The target is a DUF3861 family protein from Vibrio.

Target sequence: MFSLMKKQKHYTVTLTQMTGTDPNTVQTLTFEFEDRECLFKIIEKLKKGDIVEDNEVPRFALGLRLIGPLVMSNRKSSLFAEFVPHFKAFMANVKKRVKKS

Starting minibinder sequence: MKKIEEMTEEEFKEVAKELKGNKIAYAALEANEEMAYSFDEEYDKIGNSLLNRYLNADKKERKKIEKEMEEFLKQNFTEKEYEELMKIAEENA

In silico complex, binder last:
């Protein structure tokens, strides 16, 4: 019996480079991804963990949710296979800090 | 036996070898690995508990735990995700 209440969340990410004054030089990247987790709840949890400054937490949280699934889905590739144990250890330590808070 | 959440990568690989040939138990192990990057504390607690109980159980108790594992996976994954876990487990049986 599969959960009817478990839904993937759909995110659109839009990044605009804001370093120019010429509107013709503004660069924008848009991409989409799905994730079972609510990024905004993760941000609140990470603030409690005192891992990075609060204003850096959205950057850190998004980074983890973007790279995490990719590392795991490619874990058999030689590049990622070498990294997987370190990523798992890092994530375990991050979660421990959040739990202790 | 050491708790699954305290194992080194090498000890974990030995557990994976032990679970080959049991589709549900292997799928539960794979799901725990994929949830390593997740902040779902409830999943971590229950998933680790099920695996630890399975590893320390005899054959009769393992069949009961397999039913719990199957229900837990169905409660936490979409049908598509569950089918992918089973495919991985079958490829390693």
């Amino acid at each position: 019996m599969f959960s009817l209440m478990k839904k993937q969340k759909h995110y659109t990410v839009t990044l605009t480079q804001m370093t120019g004054t010429d509107p013709n030089t503004v660069q924008t990247l848009t991409f989409e991804f799905e994730d079972r987790e609510c990024l905004f709840k993760i941000i609140e949890k990470l603030k409690k963990g005192d891992i990075v400054e609060d204003n850096e937490v959205p950057r850190f949280a998004l980074g983890l949710r973007l790279i995490g699934p990719l590392v795991m889905s490619n874990r058999k590739s030689s590049l990622f296979a070498e990294f997987v144990p370190h990523f798992k250890a890092f994530m375990a330590n991050v979660k421990k800090r959040v739990k202790k808070s | 036996m050491k708790k699954i959440e305290e194992m080194t990568e090498e000890e974990f690989k030995e557990v994976a070898k032990e679970l080959k040939g049991n589709k549900i138990a292997y799928a539960a192990l794979e799901a725990n690995e994929e949830m390593a990057y997740s902040f779902d504390e409830e999943y971590d607690k229950i998933g680790n508990s099920l695996l630890n109980r399975y590893l320390n159980a005899d054959k009769k108790e393992r069949k009961k735990i397999e039913k719990e594992m199957e229900e837990f996976l169905k409660q936490n994954f979409t049908e598509k995700e569950y089918e992918e876990l089973m495919k991985i487990a079958e490829e390693n049986a």

Every structure and binding outcome here comes from computation, not from experiment.

## Mutant 1

The starting binder, the first template, receives Met35 to Tyr and Asn76 to Gln. Met35 rests against target Arg36, and Asn76 makes a backbone hydrogen bond to it. The mutant ranks worse and is dropped. Tyr35 gains a backbone hydrogen bond to target Lys95, but Gln76 only grazes target Arg36, and binder Glu9 loses its salt bridge to target Lys88. These losses probably outweigh the gain.

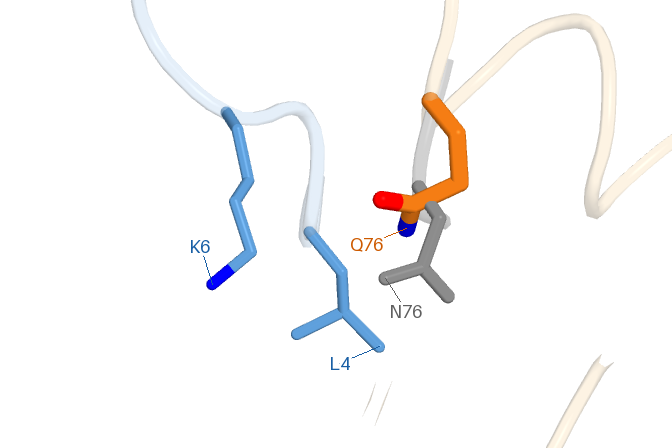
Asn76 to Gln near target Leu4 and Lys6, with the old side chain gray, the new one orange and target residues blue. The close-ups each come from a single predicted structure, whose polar contacts are dashed; a bond that most other predictions lack is treated as absent in the text.

## Mutant 2

The changes are Glu34 to Leu, Glu71 to Thr and Phe77 to Tyr. Glu34 brushes target Met72 and Arg75, Phe77 brushes target Phe2 and Arg36, and Glu71 has no lasting contact. Computed binding goes up, making this the template. Leu34 and binder Glu33 now both lie against target Met72, while the other changed positions remain peripheral. Better covering of that nonpolar side chain is a plausible cause, though no change is tested alone.

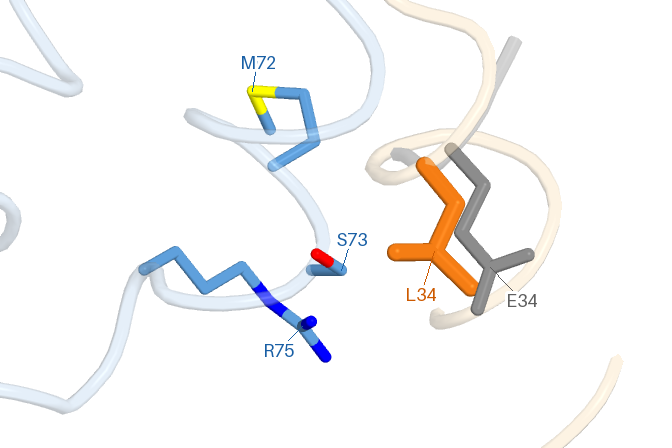
Glu34 to Leu beside target Met72, Ser73 and Arg75.

## Mutant 3

This mutant combines Leu34 to Glu, Phe39 to Ser and Gln75 to Asn. Leu34 covers target Met72, and Gln75 grazes target Ser3. Phe39, in the loop after helix 2, sits in a pocket of target Ile42, Leu46, Leu64, Met91, Val94 and Lys95. The modelled interface deteriorates sharply. The binder shifts, Glu34 leaves target Met72, and Ser39 hydrogen-bonds to target Glu37. Serine is probably too small and polar for the pocket.

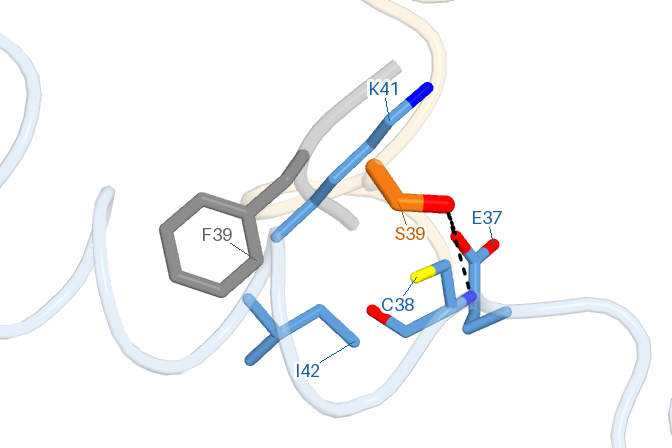
Phe39 to Ser near target Glu37, Cys38, Lys41 and Ile42, with the old binder laid onto the new pose.

## Mutant 4

Met35 to Glu is paired with Glu81 to Arg. Met35 now only skims target Lys95, while Glu81 hydrogen-bonds to target Gln8 and forms a salt bridge with target Arg36. The pair is predicted to be helpful and joins the template. Arg81 makes no stable contact, but binder Glu35 and Asp40 both form salt bridges with target Arg36, and binder Tyr43 settles against it. This cluster seems to outweigh placing Glu35 near the like charge of target Glu37.

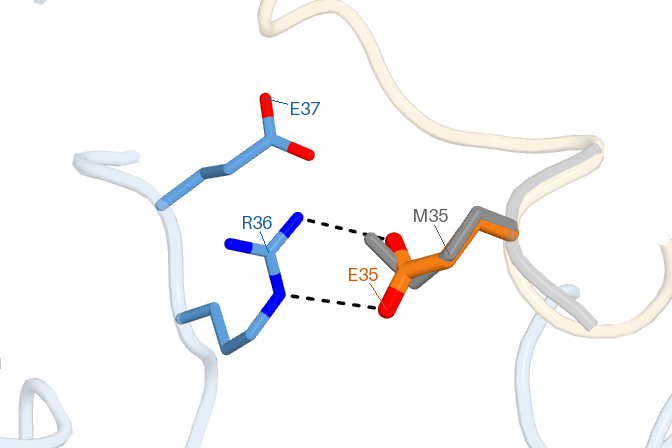
Met35 to Glu beside target Arg36 and Glu37.

## Mutant 5

Phe39 to Leu alters the binder's pocket residue, and Ile46 to Lys alters one with no lasting target contact. Computed binding is about level, so the template stays. Leu39 keeps the backbone hydrogen bonds to target Glu37 and Lys45 and still touches target Ile42, Leu46 and Met91. A smaller hydrophobic side chain apparently fills enough of the pocket.

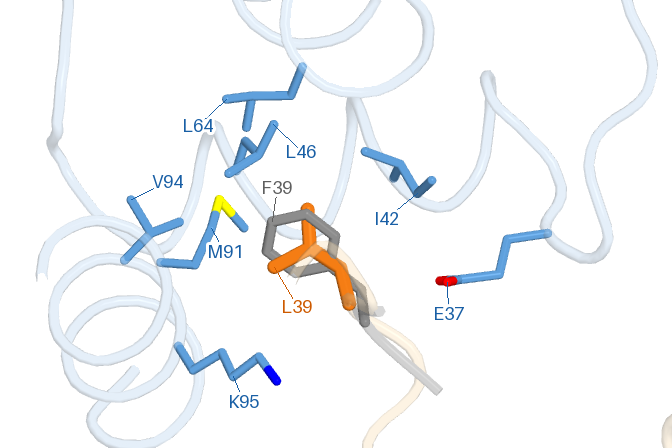
Phe39 to Leu among target Ile42, Leu46, Leu64 and Met91.

## Mutant 6

Here the changes are Glu9 to Ala, Tyr37 to Arg and Asp40 to Val. Glu9 and Asp40 pair with target Lys88 and Arg36 respectively, and Tyr37 lies against target Arg65, Gly68, Pro69, Met72 and Phe87. The mutant ranks far worse, and no reliable bound arrangement emerges. Removing salt bridges while putting a positive charge near target Arg65 may be responsible.

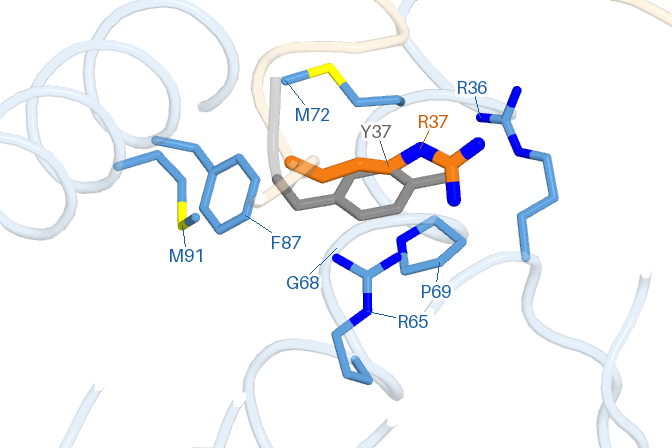
Tyr37 to Arg with target Arg65, Pro69, Met72 and Phe87.

## Mutant 7

Ala36 to Val and Tyr37 to Ile come with Asn76 to Asp. Ala36 touches target Met72 and makes a backbone hydrogen bond to target Lys95, Tyr37 covers the patch around target Pro69, and Asn76 is marginal. The set is expected to reduce affinity greatly. Val36 reaches target Phe87, Lys88 and Met91, but Ile37 covers less than tyrosine, and the binder shifts, losing salt bridges to target Arg36, Arg75 and Lys88. Adjacent branched side chains may fit this surface poorly.

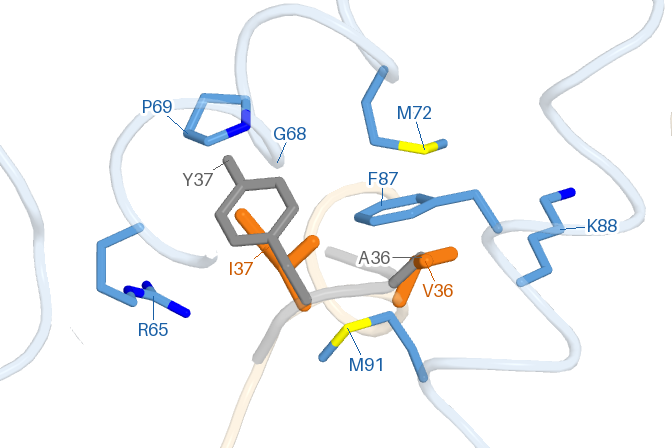
Tyr37 to Ile and Ala36 to Val against target Pro69, Met72, Phe87 and Met91.

## Mutant 8

The binder takes Glu35 to Gln, Tyr37 to Phe and Phe39 to His. The old residues engage target Arg36, the patch around target Pro69 and the hydrophobic pocket, respectively. Computed binding goes down steeply, and the binder cannot be placed with confidence. A lost charge, a lost hydroxyl and a polar ring in the pocket could each contribute.

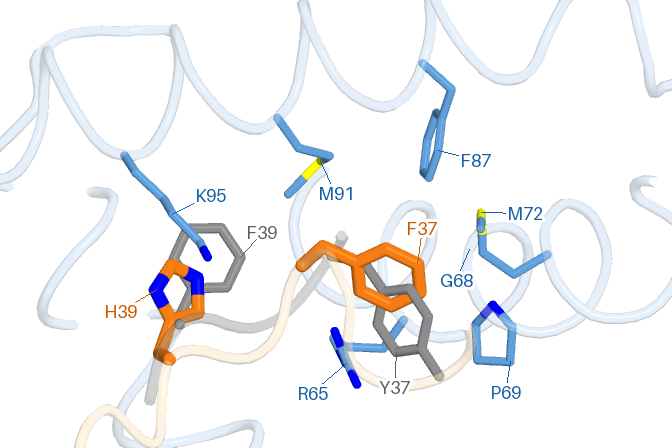
Phe39 to His and Tyr37 to Phe with target Arg65, Phe87, Met91 and Lys95.

## Mutant 9

Glu30 to Asn replaces a salt-bridge partner of target Arg75, and Glu41 to Ser replaces a residue that grazes target Lys99. The pair is predicted to be harmless, but is not carried forward. Asn30 hydrogen-bonds to target Arg75, which may be an adequate substitute. Binder Asp40 also loses its salt bridge to target Arg36, at no evident cost.

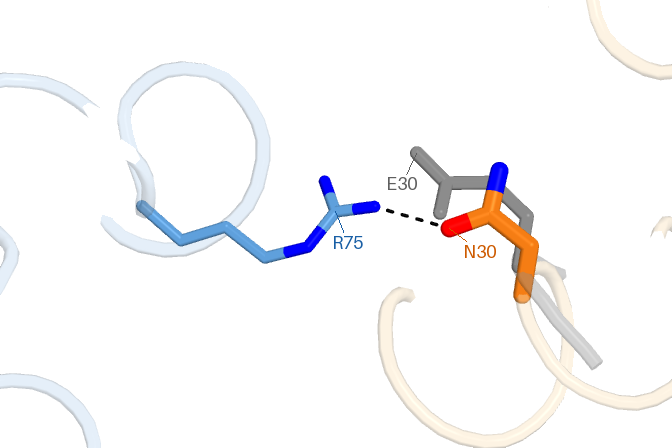
Glu30 to Asn beside target Arg75.

## Mutant 10

This mutant carries Leu34 to Met, Ser38 to Ala and Tyr77 to Lys. Leu34 and Tyr77 lean on target Met72 and Arg36 respectively, and Ser38 hydrogen-bonds to target Glu37. It ranks far worse. Met34 still reaches target Met72, but Ala38 cannot make the side-chain hydrogen bond, Lys77 leaves target Arg36, and packing around target Phe2 disappears. The missing hydroxyl and repulsion between lysine and arginine are both possible causes.

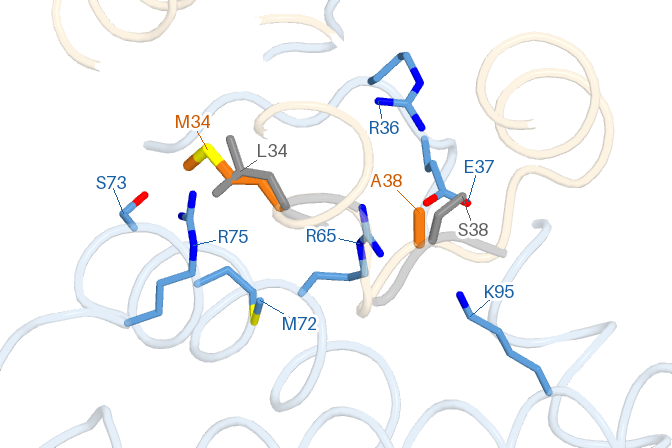
Ser38 to Ala and Leu34 to Met with target Arg36, Glu37, Met72 and Ser73.

## Mutant 11

Tyr37 to Glu is combined with Glu41 to Thr and Glu79 to Phe. Tyr37 covers the patch around target Pro69, Glu41 skims target Lys99, and Glu79 touches target Phe2. The modelled interface deteriorates. The binder's new Glu37 forms a salt bridge with target Arg65 and keeps much of the packing, but sits near the target's own Glu37. Repulsion and loss of the ring probably cost more than the bridge returns.

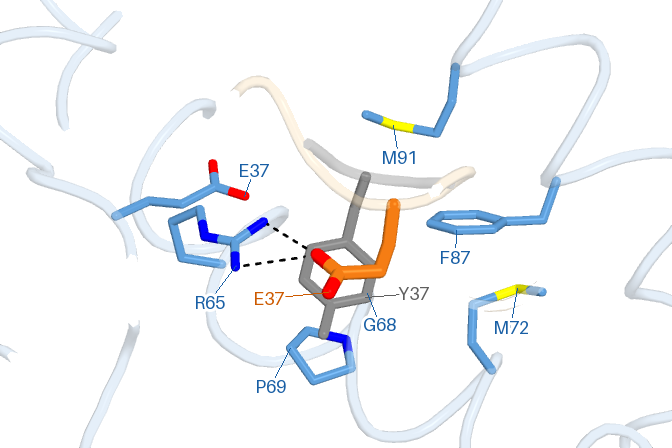
Binder Tyr37 to Glu among target Glu37, Arg65, Pro69 and Phe87.

## Mutant 12

The changes are Leu34 to Ala, Phe39 to Pro and Gln75 to Arg. Leu34 covers target Met72, Phe39 fills the pocket, and Gln75 lightly touches target Ser3 and Lys6. Together they are predicted to be very harmful, leaving no dependable pose. Proline lacks a backbone NH and restricts the loop, so it may disrupt hydrogen bonding as well as pocket filling.

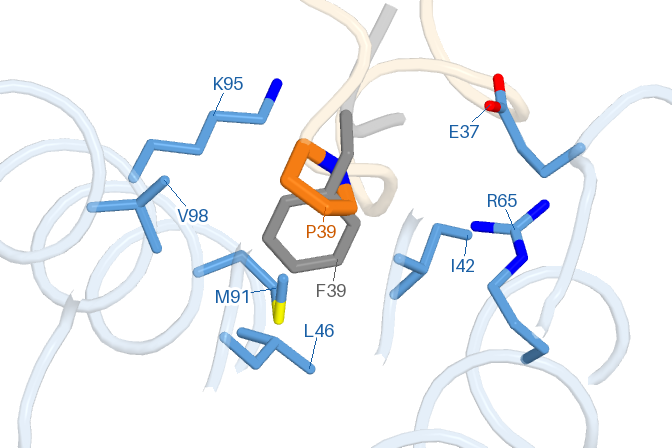
Phe39 to Pro with target Glu37, Ile42, Leu46 and Met91.

## Mutant 13

Phe39 to Leu returns at the pocket, now with Asn92 to Glu, where the asparagine hydrogen-bonds to target Lys76. The ranking is essentially unchanged, and the template is kept. Glu92 forms a salt bridge with that lysine, and Leu39 repeats its earlier contacts, again suggesting that the pocket does not require an aromatic ring.

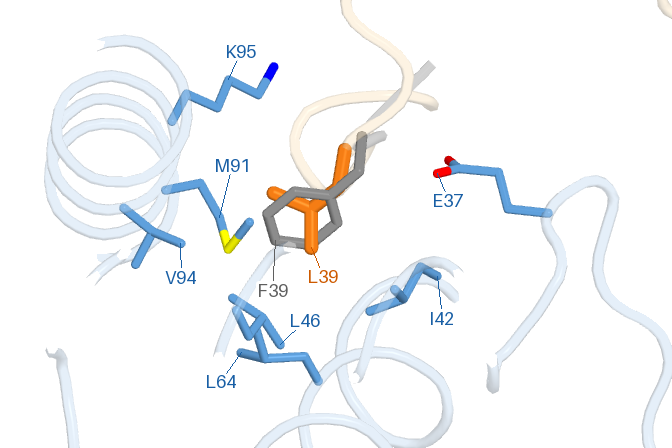
Phe39 to Leu surrounded by target Ile42, Leu46, Met91 and Val94.

## Mutant 14

Glu9 to Ile accompanies Ala36 to Val and Ser38 to Tyr. Glu9 pairs with target Lys88, Ala36 touches target Met72, and Ser38 hydrogen-bonds to target Glu37. Computed binding falls a long way. Tyr38 spreads over target Arg36, Glu37 and Arg65 without serine's side-chain hydrogen bond, Ile9 cannot form a salt bridge, and binder Glu33 releases target Arg75. Added bulk in the loop may disturb the surrounding polar contacts.

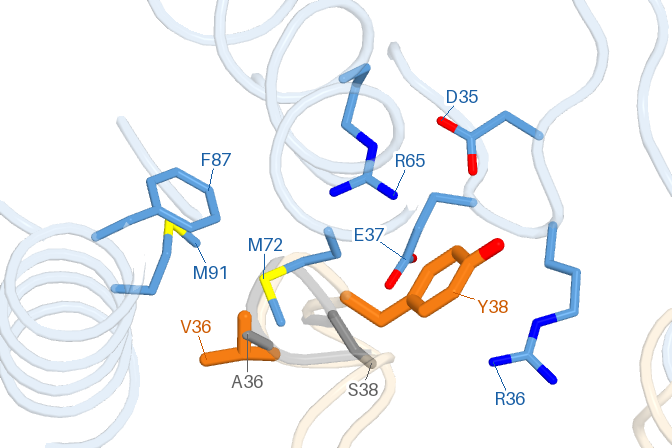
Ser38 to Tyr and Ala36 to Val with target Arg36, Glu37, Arg65 and Met91.

## Mutant 15

This set is Glu33 to Asp, Glu35 to Gly and Phe39 to Leu. Glu33 pairs with target Arg75 and Lys88, Glu35 pairs with target Arg36, and Phe39 occupies the pocket. The mutant ranks worse. Asp33 keeps its salt bridges but loses packing against target Met72 and Arg75, and Gly35 gives up target Arg36. Since Leu39 is tolerated elsewhere, the helix 2 changes are the likelier cause.

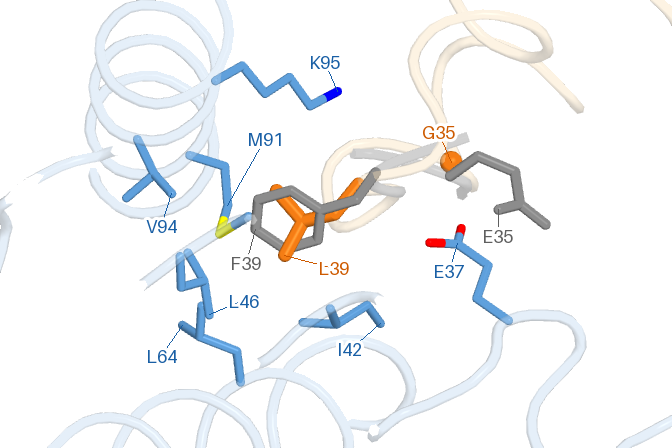
Phe39 to Leu and Glu35 to Gly with target Glu37, Ile42, Leu46 and Lys95.

## Mutant 16

Leu34 to Phe is combined with Phe39 to Leu and Glu79 to Asp. The old residues touch target Met72, the pocket and target Phe2, respectively. The modelled interface improves, and all three changes enter the template. Phe34 spans target Pro69, Met72 and Ser73, Leu39 holds the pocket, and packing around target Phe2 is lost. With Leu39 apparently neutral earlier, the broader reach of Phe34 is the likeliest explanation, though it is not isolated.

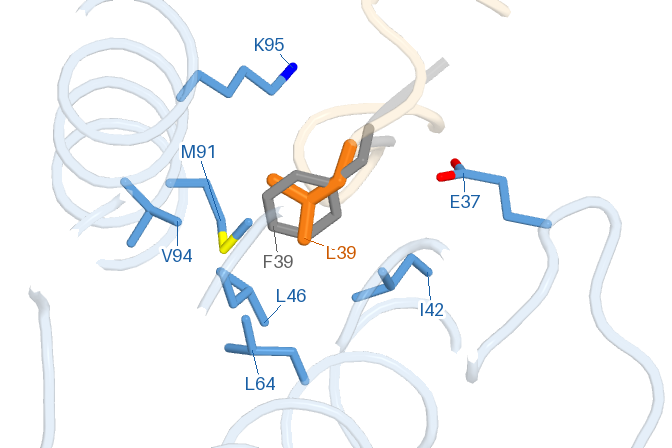
Phe39 to Leu beside target Ile42, Leu46, Leu64 and Met91.

## Mutant 17

The changes are Phe34 to Met, Tyr37 to Phe and Thr78 to Val. Phe34 and Tyr37 share target Pro69 and Met72, and Thr78 rests on target Gln8. Affinity is expected to drop greatly. Met34 and Val78 make only glancing contacts, and binder Asp40 and Tyr77 lose their hold on target Arg36. Phe37 keeps tyrosine's contacts, so these do not reveal a role for the hydroxyl; the losses elsewhere may explain the result.

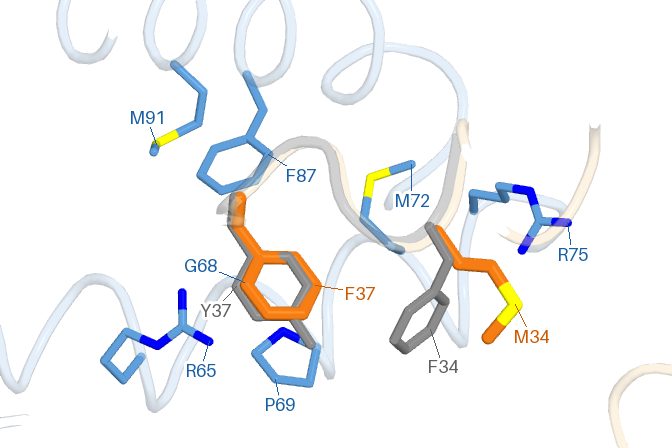
Tyr37 to Phe and Phe34 to Met against target Arg65, Pro69, Met72 and Phe87.

## Mutant 18

Phe34 to Val comes with Ala36 to Tyr and Tyr43 to Glu. Phe34 and Ala36 both touch target Met72, and Tyr43 lies against target Arg36. The mutant ranks far worse. Val34 retains only target Pro69, Tyr36 trades target Met72 for Lys88, and Glu43 makes no lasting contact. Reduced cover of target Met72 and Arg36 probably contributes.

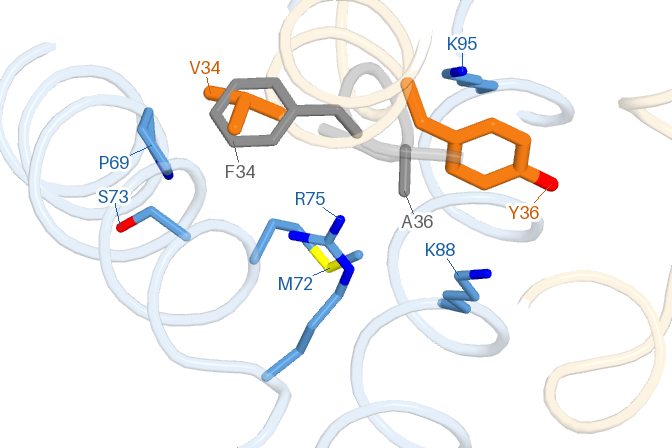
Phe34 to Val and Ala36 to Tyr with target Pro69, Met72, Lys88 and Lys95.

## Mutant 19

This mutant has Glu35 to Pro, Glu41 to Leu and Tyr43 to His. Glu35 and Tyr43 engage target Arg36, while Glu41 brushes target Lys45 and Lys99. The combination is predicted to be strongly harmful, and the binder's placement becomes uncertain. Proline removes a salt bridge and may distort the end of helix 2, but there are no trustworthy contacts to confirm this.

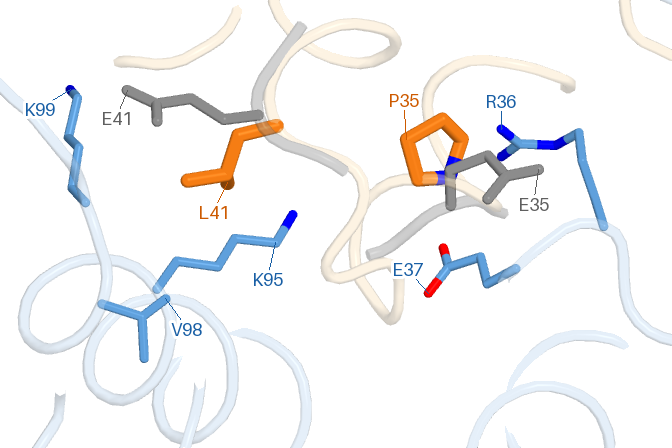
Glu41 to Leu and Glu35 to Pro with target Arg36, Glu37, Lys95 and Lys99.

## What the predictions favor

Mutant 16 is the best design, ranking far better than the start with a confidently predicted interface. It carries Glu34 to Phe, Met35 to Glu, Phe39 to Leu, Glu71 to Thr, Phe77 to Tyr, Glu79 to Asp and Glu81 to Arg.

Final sequence: MKKIEEMTEEEFKEVAKELKGNKIAYAALEANEFEAYSLDEEYDKIGNSLLNRYLNADKKERKKIEKEMETFLKQNYTDKRYEELMKIAEENA

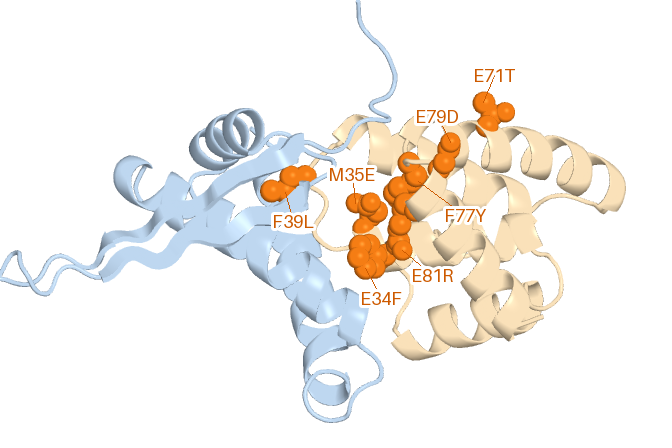
The final complex, with the target pale blue, the binder pale orange and side chains that differ from the start as orange spheres.

The modelled interface centres on binder residues 33 to 40, the end of helix 2 and the following loop. Because every mutant combines changes, preferences at single positions are inferences. The predictions favor Phe at 34, or less strongly Leu, over target Met72. They favor Tyr at 37 on the patch around target Pro69, and either Leu or Phe at 39 in the pocket of target Ile42, Leu46 and Met91. Between these they favor small residues, Ala36 and a hydrogen-bonding Ser38, in a loop that makes backbone hydrogen bonds to target Glu37, Lys45, Arg65 and Lys95.

Around this core, acidic binder residues suit the target's positive charges. Binder Glu35 and Asp40, supported by Tyr43 and Tyr77, surround target Arg36. Binder Glu9, Glu30, Glu33 and Asp44 meet target Arg75, Lys88 and Lys95, although Asn also serves at 30. Binder positions 41, 46 and 92 tolerate some change, and packing against target Phe2 appears dispensable.

The predictions argue against polar residues at binder position 39, proline at 35 or 39, added bulk at 36 or 38, and small or flexible side chains at 34. They also favor leaving binder Tyr37 alone, since every mutant that replaces it, even with Phe, ranks worse.